User: The target is a DinB superfamily protein from Spirosomataceae.

Target sequence: MRILEELERTSNEALKYFELPESEMSKNYGPEKWNIKQILVHLADAEAVLLERIKRTISEENPTVIGFDQDLWEEKLSYNTLPLELSKEIFVANRKSISFLAKEFYQKEGNRINTHNIVGVKTLKDEFDKVIWHSEGHLDQIKIALKS

Starting minibinder: MAKRFLSYPEVRAALDAGDAQEVLDRIADLVITAEVVEEYRDYFRDSPNPQAKEFLRLIAEKLQELRR

Folding the sequences together gives this model.
Amino acid sequence: MRILEELERTSNEALKYFELPESEMSKNYGPEKWNIKQILVHLADAEAVLLERIKRTISEENPTVIGFDQDLWEEKLSYNTLPLELSKEIFVANRKSISFLAKEFYQKEGNRINTHNIVGVKTLKDEFDKVIWHSEGHLDQIKIALKS
Amino acid sequence: MAKRFLSYPEVRAALDAGDAQEVLDRIADLVITAEVVEEYRDYFRDSPNPQAKEFLRLIAEKLQELRR
Repeated sequence: MRILEELERTSNEALKYFELPESEMSKNYGPEKWNIKQILVHLADAEAVLLERIKRTISEENPTVIGFDQDLWEEKLSYNTLPLELSKEIFVANRKSISFLAKEFYQKEGNRINTHNIVGVKTLKDEFDKVIWHSEGHLDQIKIALKS
Repeated sequence: MAKRFLSYPEVRAALDAGDAQEVLDRIADLVITAEVVEEYRDYFRDSPNPQAKEFLRLIAEKLQELRR
């Protein structure tokens, strides 16, 4: 399945960046934009949010899923002070779970729905696809930051 | 009137029928975050509608205003 290949590809790229030397972590992808560490911690936290949404969409009938303010999370949790190894463990465990669930449910339950409190109705397929395009976007930001 | 989230097809239809600023004004009291902007960017990434492109620009500007 193409979804499983894309989940593995984006996971492998993210893991490569989790292993970057600490000296790279303060590089930003633009003026007043996030640095690499902030992006990586966000990837881990977003993965956990997406796993929860996926589990609820599989299990419940049209559950409400709650958006999160990623900038507020970065600020209030002080992302640059968090232990990156903890975020790496969170990312890996959650991506493995998402990949296992995608193998089982992506095709056969893909039309199940949830309702995001801001953007409205989404499908289970949409949530799995988001794991890919969301991580790709942030991985691209890391690539830009590495050139700074 | 009760404030209601617009689904992606409803936003698309509203953009087809009106201009992007009017659509943004209809959703202005919603909590606009980077996640919301990313969701709309993904949904409209291949849209040929100039109003969709303008909407993406305006919602990103709104996000920047809220971060100030």

Reply: Every structure and binding outcome discussed here is a computational prediction, not a measurement.

User: What happens when the binder gets alanine in place of Ser7 and glutamine in place of Glu35?

Reply: It ranks far worse, with no reliable pose. Ser7 only grazes the target, but Glu35, on helix 3, forms salt bridges with target Arg53 and Lys130 and hydrogen bonds with His116 and the Phe68 backbone. Losing its charge is the likelier cause.

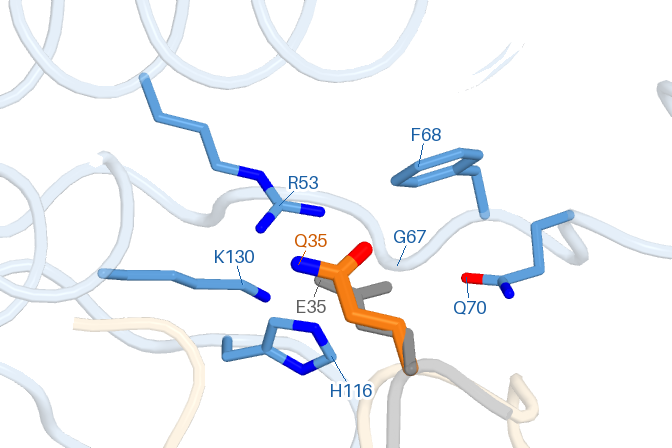
Glutamine in place of Glu35, overlaid on the parent's pose near target Arg53 and Lys130, with the old side chain gray, the new orange and the target blue. The close-ups each come from a single predicted structure, whose polar contacts are dashed; the text goes by what most predictions agree on, which may be fewer bonds.

User: What about tyrosine in place of Thr33 and histidine in place of Arg67?

Reply: The modelled interaction gets weaker and the pose uncertain. The parent's Thr33 rests against target Asp69, and Arg67 pairs with target Asp71. Tyrosine may crowd the loop, while the shorter, mostly neutral histidine is a poor salt-bridge partner.

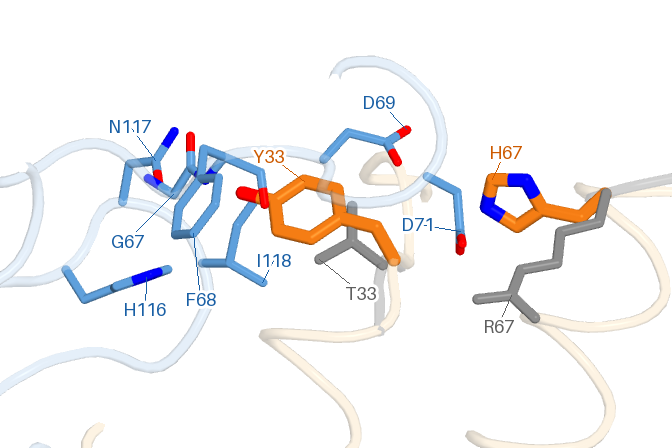
Tyrosine in place of Thr33 and histidine in place of Arg67, near target Asp69 and Asp71.

User: And aspartate in place of both Ser7 and Glu39?

Reply: This ranks far worse and has no dependable pose. Glu39 bridges target Lys122 and Lys130 in the parent. Shortening it could matter, as could putting a charge at position 7, beside the target's hydrophobic Val119.

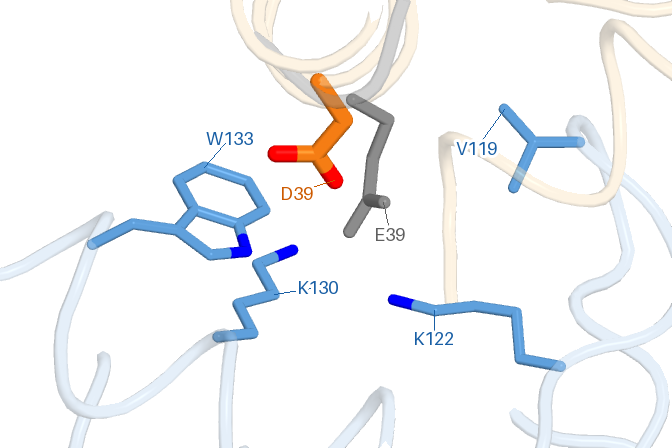
Aspartate in place of Glu39, overlaid on the parent's pose near target Lys122 and Lys130.

User: Suppose aspartate in place of Glu39 comes with phenylalanine in place of Tyr8?

Reply: The modelled interaction gets stronger, making this the parent. Phe8 still lies against target Val119 and gains a backbone-to-backbone hydrogen bond with it. Asp39 keeps its lysine salt bridges, though its packing goes, as does Glu35's bond to target His116. Since Asp39 is tolerated here, Asp7 probably hurt the previous trial.

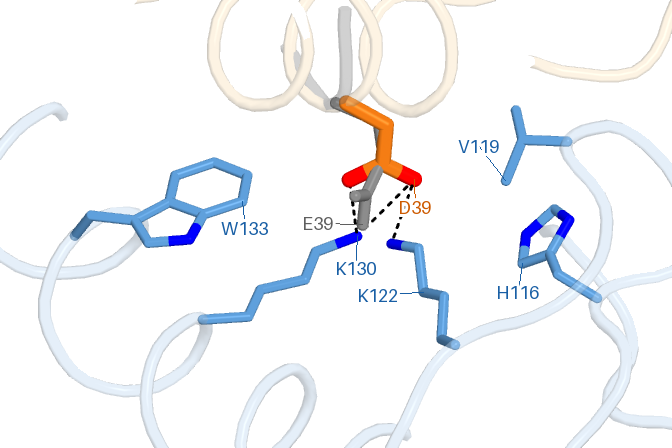
Aspartate in place of Glu39, beside target Val119, Lys122 and Lys130.

User: How do histidine in place of Phe5 and alanine in place of Val36 fare?

Reply: Far worse in rank, with no trustworthy pose. The parent's Phe5 and Val36 both cover target Ile118, and Val36 also meets Val119. A polar ring and a smaller side chain plausibly leave this hydrophobic loop poorly covered.

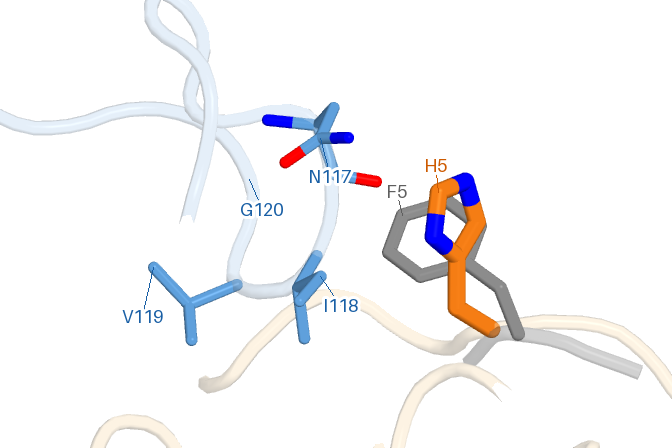
Histidine in place of Phe5, near target Ile118 and Val119.

User: Serine in place of Ala34, with glutamate in place of Arg67?

Reply: The pair ranks worse. Ser34 stays against target Gln70 and adds a hydrogen bond to Asp71, but Glu67 has no lasting contact. Trading arginine's salt bridge for a like charge near Asp71 probably outweighs the gain.

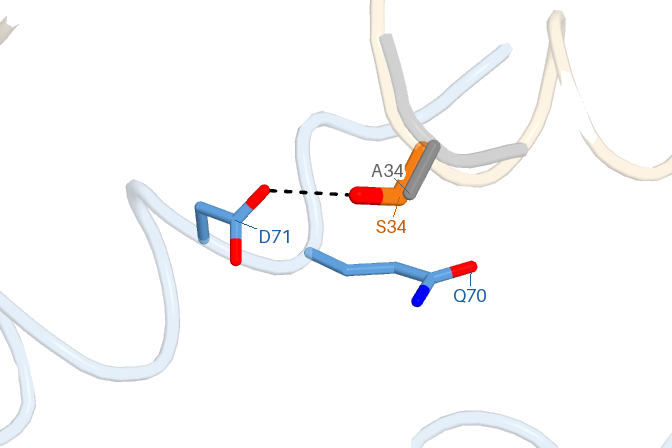
Serine in place of Ala34, beside target Gln70 and Asp71.

User: What does alanine in place of both Pro9 and Val31 do?

Reply: The modelled interaction gets much stronger, and this becomes the parent. The contacts don't explain it: position 9 stays off the target, and Ala31 meets target Ile118 as valine did. Removing proline may steady helix 1, but that is conjecture.

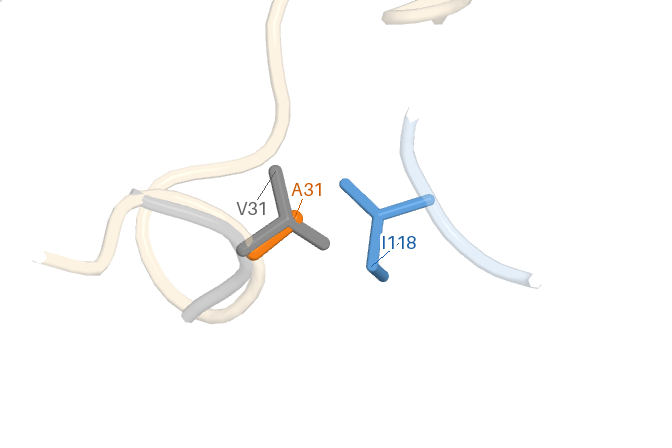
Alanine in place of Val31, beside target Ile118.

User: Next, histidine in place of Ala34 and glutamate in place of Gln64?

Reply: This ranks better and is carried forward. His34 keeps the packing on target Gln70 and hydrogen-bonds to Asp71. On helix 4, Glu64 turns a glancing contact with target Lys33 into a salt bridge. Glu35 also regains its bond to target His116. Either substitution could be responsible.

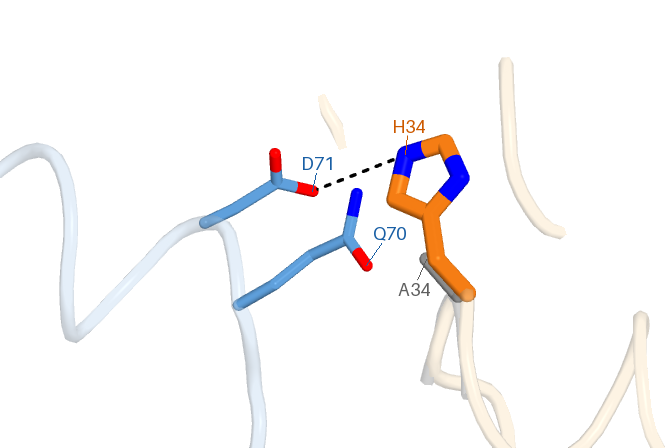
Histidine in place of Ala34, beside target Gln70 and Asp71.

User: What if there is tyrosine in place of Phe5 and glutamate in place of Asp39?

Reply: The modelled interaction gets much weaker, despite broader contact. Tyr5 reaches target Thr115 and Gly120 as well as Ile118, and Glu39 adds packing while keeping its salt bridges. The parent's link from Arg67 to target Asp69 disappears, but the cause is unclear.

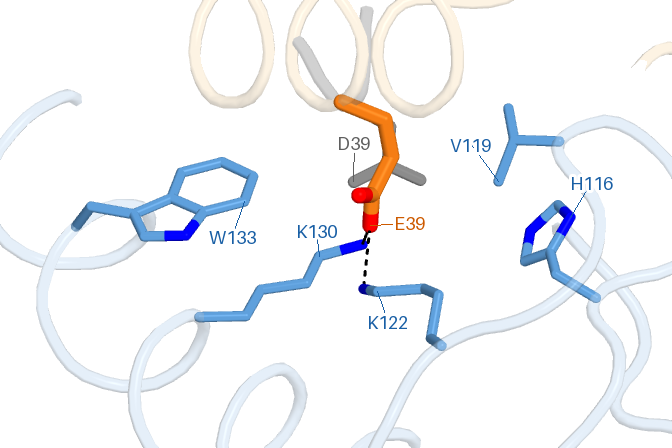
Glutamate in place of Asp39, near target Lys122, Lys130 and Trp133.

User: Aspartate in place of Glu35, plus serine in place of Asp39?

Reply: The design ranks far worse and lacks a credible pose. Both original acids pair with target Lys130. Asp35 may fall short of glutamate's partners, and neutral Ser39 cannot form salt bridges.

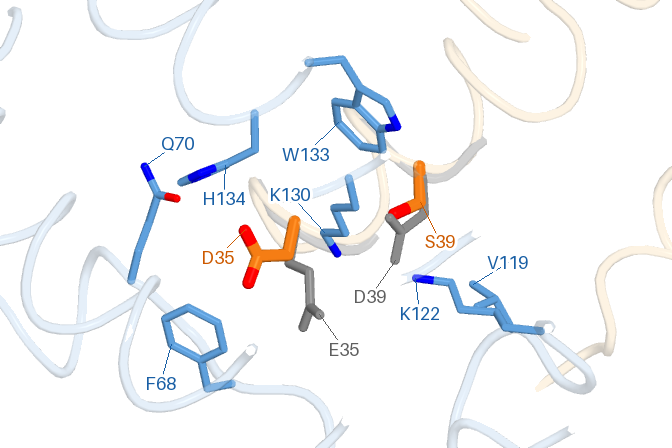
Aspartate in place of Glu35 and serine in place of Asp39, overlaid on the parent's pose near target Lys122 and Lys130.

User: How about tyrosine in place of Glu38 and glutamine in place of Glu64?

Reply: A much weaker modelled interaction results. Tyr38 leans on target Trp133 as glutamate did, but Gln64 gives up the salt bridge to target Lys33, and Arg67 stops packing against target Asp71. A looser helix 4 may contribute.

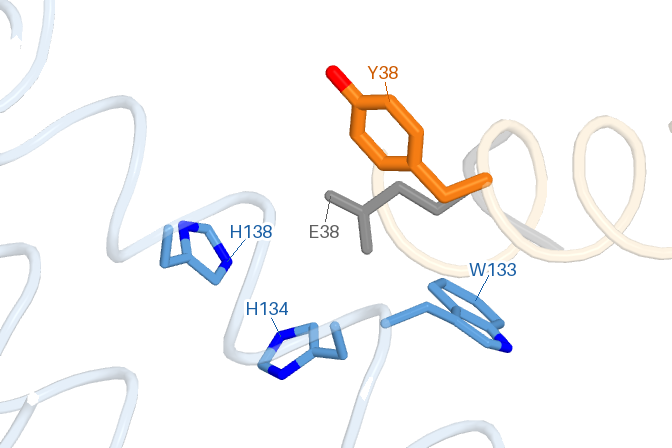
Tyrosine in place of Glu38, near target Trp133, His134 and His138.

User: And proline in place of Thr33, with threonine in place of Glu38?

Reply: That ranks far worse, leaving the pose unresolved. The original residues touch target Asp69 and Trp133, respectively. Proline could distort the approach to helix 3, and the short, branched threonine may suit neither that helix nor the reach to Trp133.

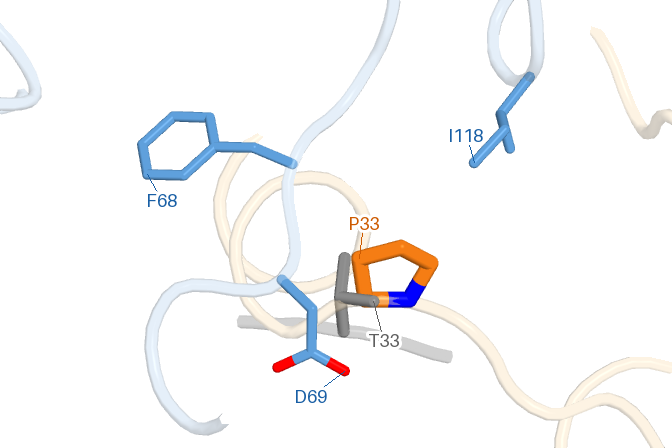
Proline in place of Thr33, near target Phe68 and Asp69.

User: What comes of leucine in place of Phe5 and arginine in place of Glu35?

Reply: The modelled interaction weakens greatly, and no convincing pose emerges. Arginine would bring positive charge to target Arg53 and Lys130, where glutamate is attracted. Leucine may also cover target Ile118 less well.

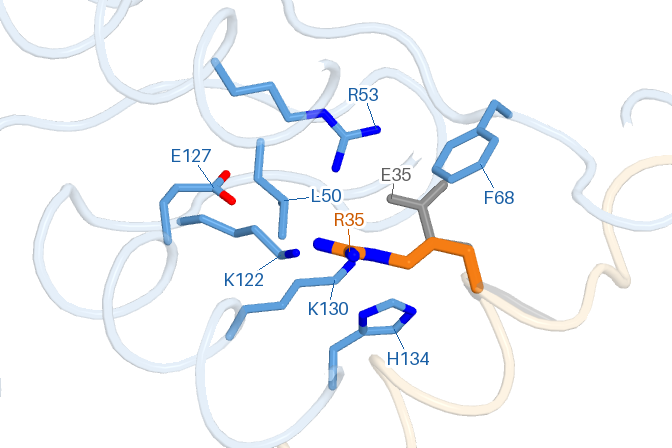
Arginine in place of Glu35, overlaid on the parent's pose near target Arg53 and Lys130.

User: What if leucine in place of Phe5 accompanies alanine in place of Leu6?

Reply: It ranks far worse. Leu5 still meets target Ile118, but Ala6 loses leucine's light touch on Val119. Binder Phe8, Val36 and Arg67 lose contacts with target Lys122, Val119 and Asp69, respectively, suggesting that these larger loop residues help seat the whole binder.

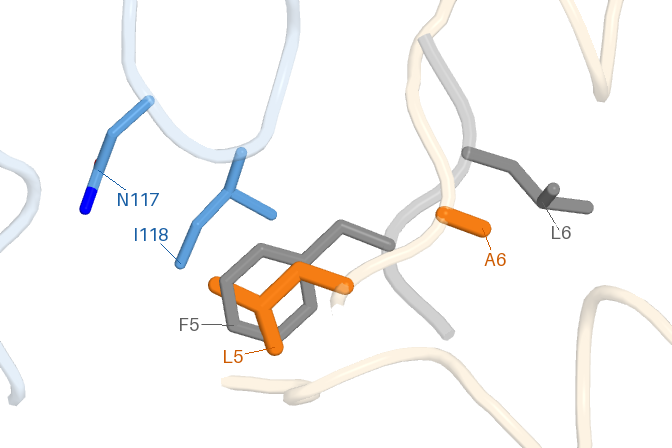
Leucine in place of Phe5 and alanine in place of Leu6, near target Asn117 and Ile118.

User: Methionine in place of Phe8, together with aspartate in place of Glu35?

Reply: The ranking is far worse, and the pose is uncertain. Flexible methionine may not sit on target Val119 and Lys122 as the ring does. Asp35 keeps the charge but may lack the reach to target Arg53 and Lys130.

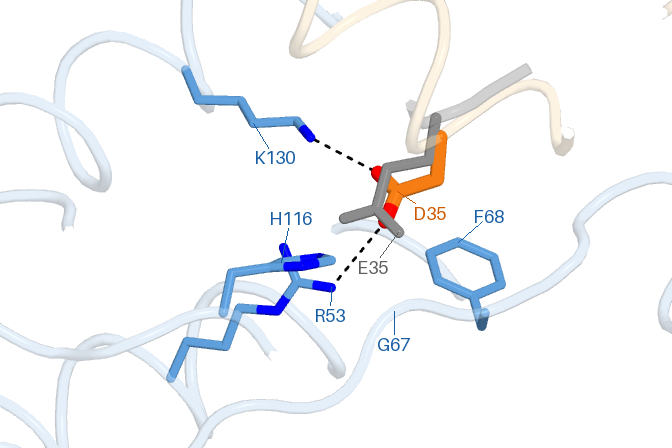
Aspartate in place of Glu35, near target Arg53, His116 and Lys130.

User: What about glutamate in place of Asp16 and isoleucine in place of Ala31?

Reply: The modelled interaction is much weaker. Position 16 stays off the target, and Ile31, like Ala31 in the parent, only brushes target Ile118. Binder Phe5 and Leu30 gain packing, but Phe8 loses its backbone bond to target Val119 and its contact with Lys122. Bulk at 31 may shift the fit, consistent with the earlier gain when valine was removed.

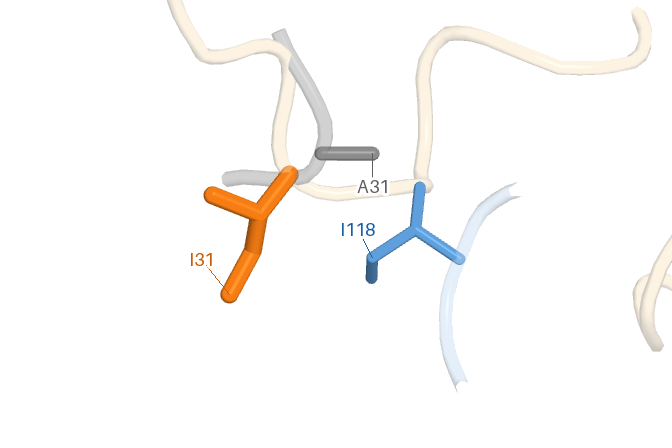
Isoleucine in place of Ala31, beside target Ile118.

User: And valine in place of Leu6, with lysine in place of Glu35?

Reply: This ranks far worse, without a reliable pose. Leu6 only skims target Ile118 and Val119, so repulsion between Lys35 and target Arg53 and Lys130 is the likelier cause.

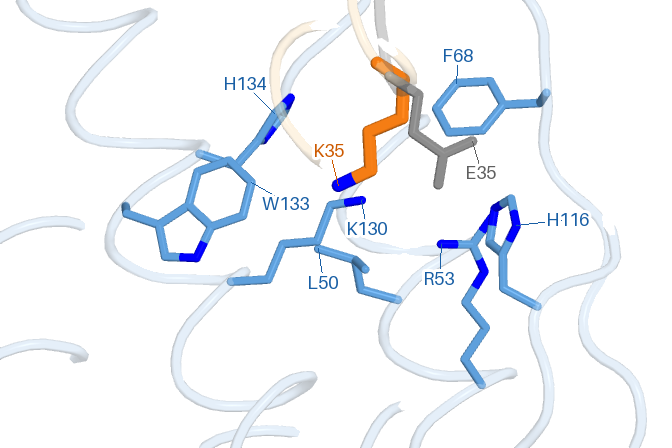
Lysine in place of Glu35, overlaid on the parent's pose near target Arg53 and Lys130.

User: Which design is best overall, and what does this target want?

Reply: The best carries Phe8, Ala9, Ala31, His34, Asp39 and Glu64. It ranks far better than the start and has a confidently predicted interface.

Its sequence: MAKRFLSFAEVRAALDAGDAQEVLDRIADLAITHEVVEDYRDYFRDSPNPQAKEFLRLIAEKLEELRR

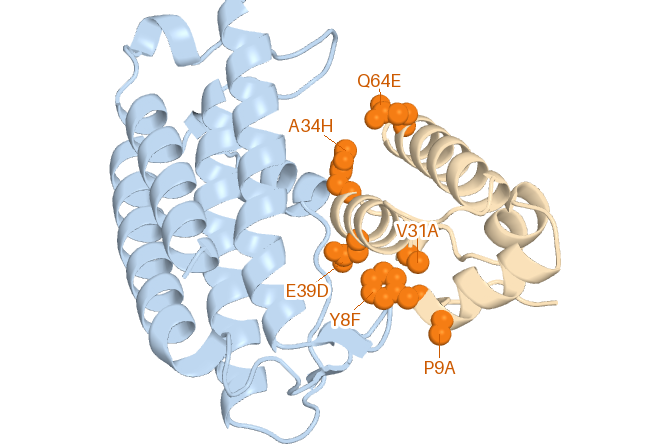
The final complex, with the target pale blue, the binder pale orange and the changed side chains as orange spheres.

The predictions favor acids on helix 3 facing the target's basic patch: Glu35 for Arg53 and Lys130, and Asp39 for Lys122 and Lys130. They favor hydrophobic Phe5, Phe8 and Val36 over the target's Ile118 and Val119, with small alanines at binder positions 9 and 31. Binder Thr33, His34 and Arg67 meet the target's Asp69 to Asp71 stretch, binder Glu38 and Asp42 lie against target Trp133, and binder Glu64 pairs with target Lys33.

The predictions disfavor neutralizing, shortening or reversing the charge of Glu35, replacing Phe5 or Arg67, trimming Leu6 or Val36, and adding bulk at 31. Because the substitutions all come in pairs, these individual preferences remain inferences.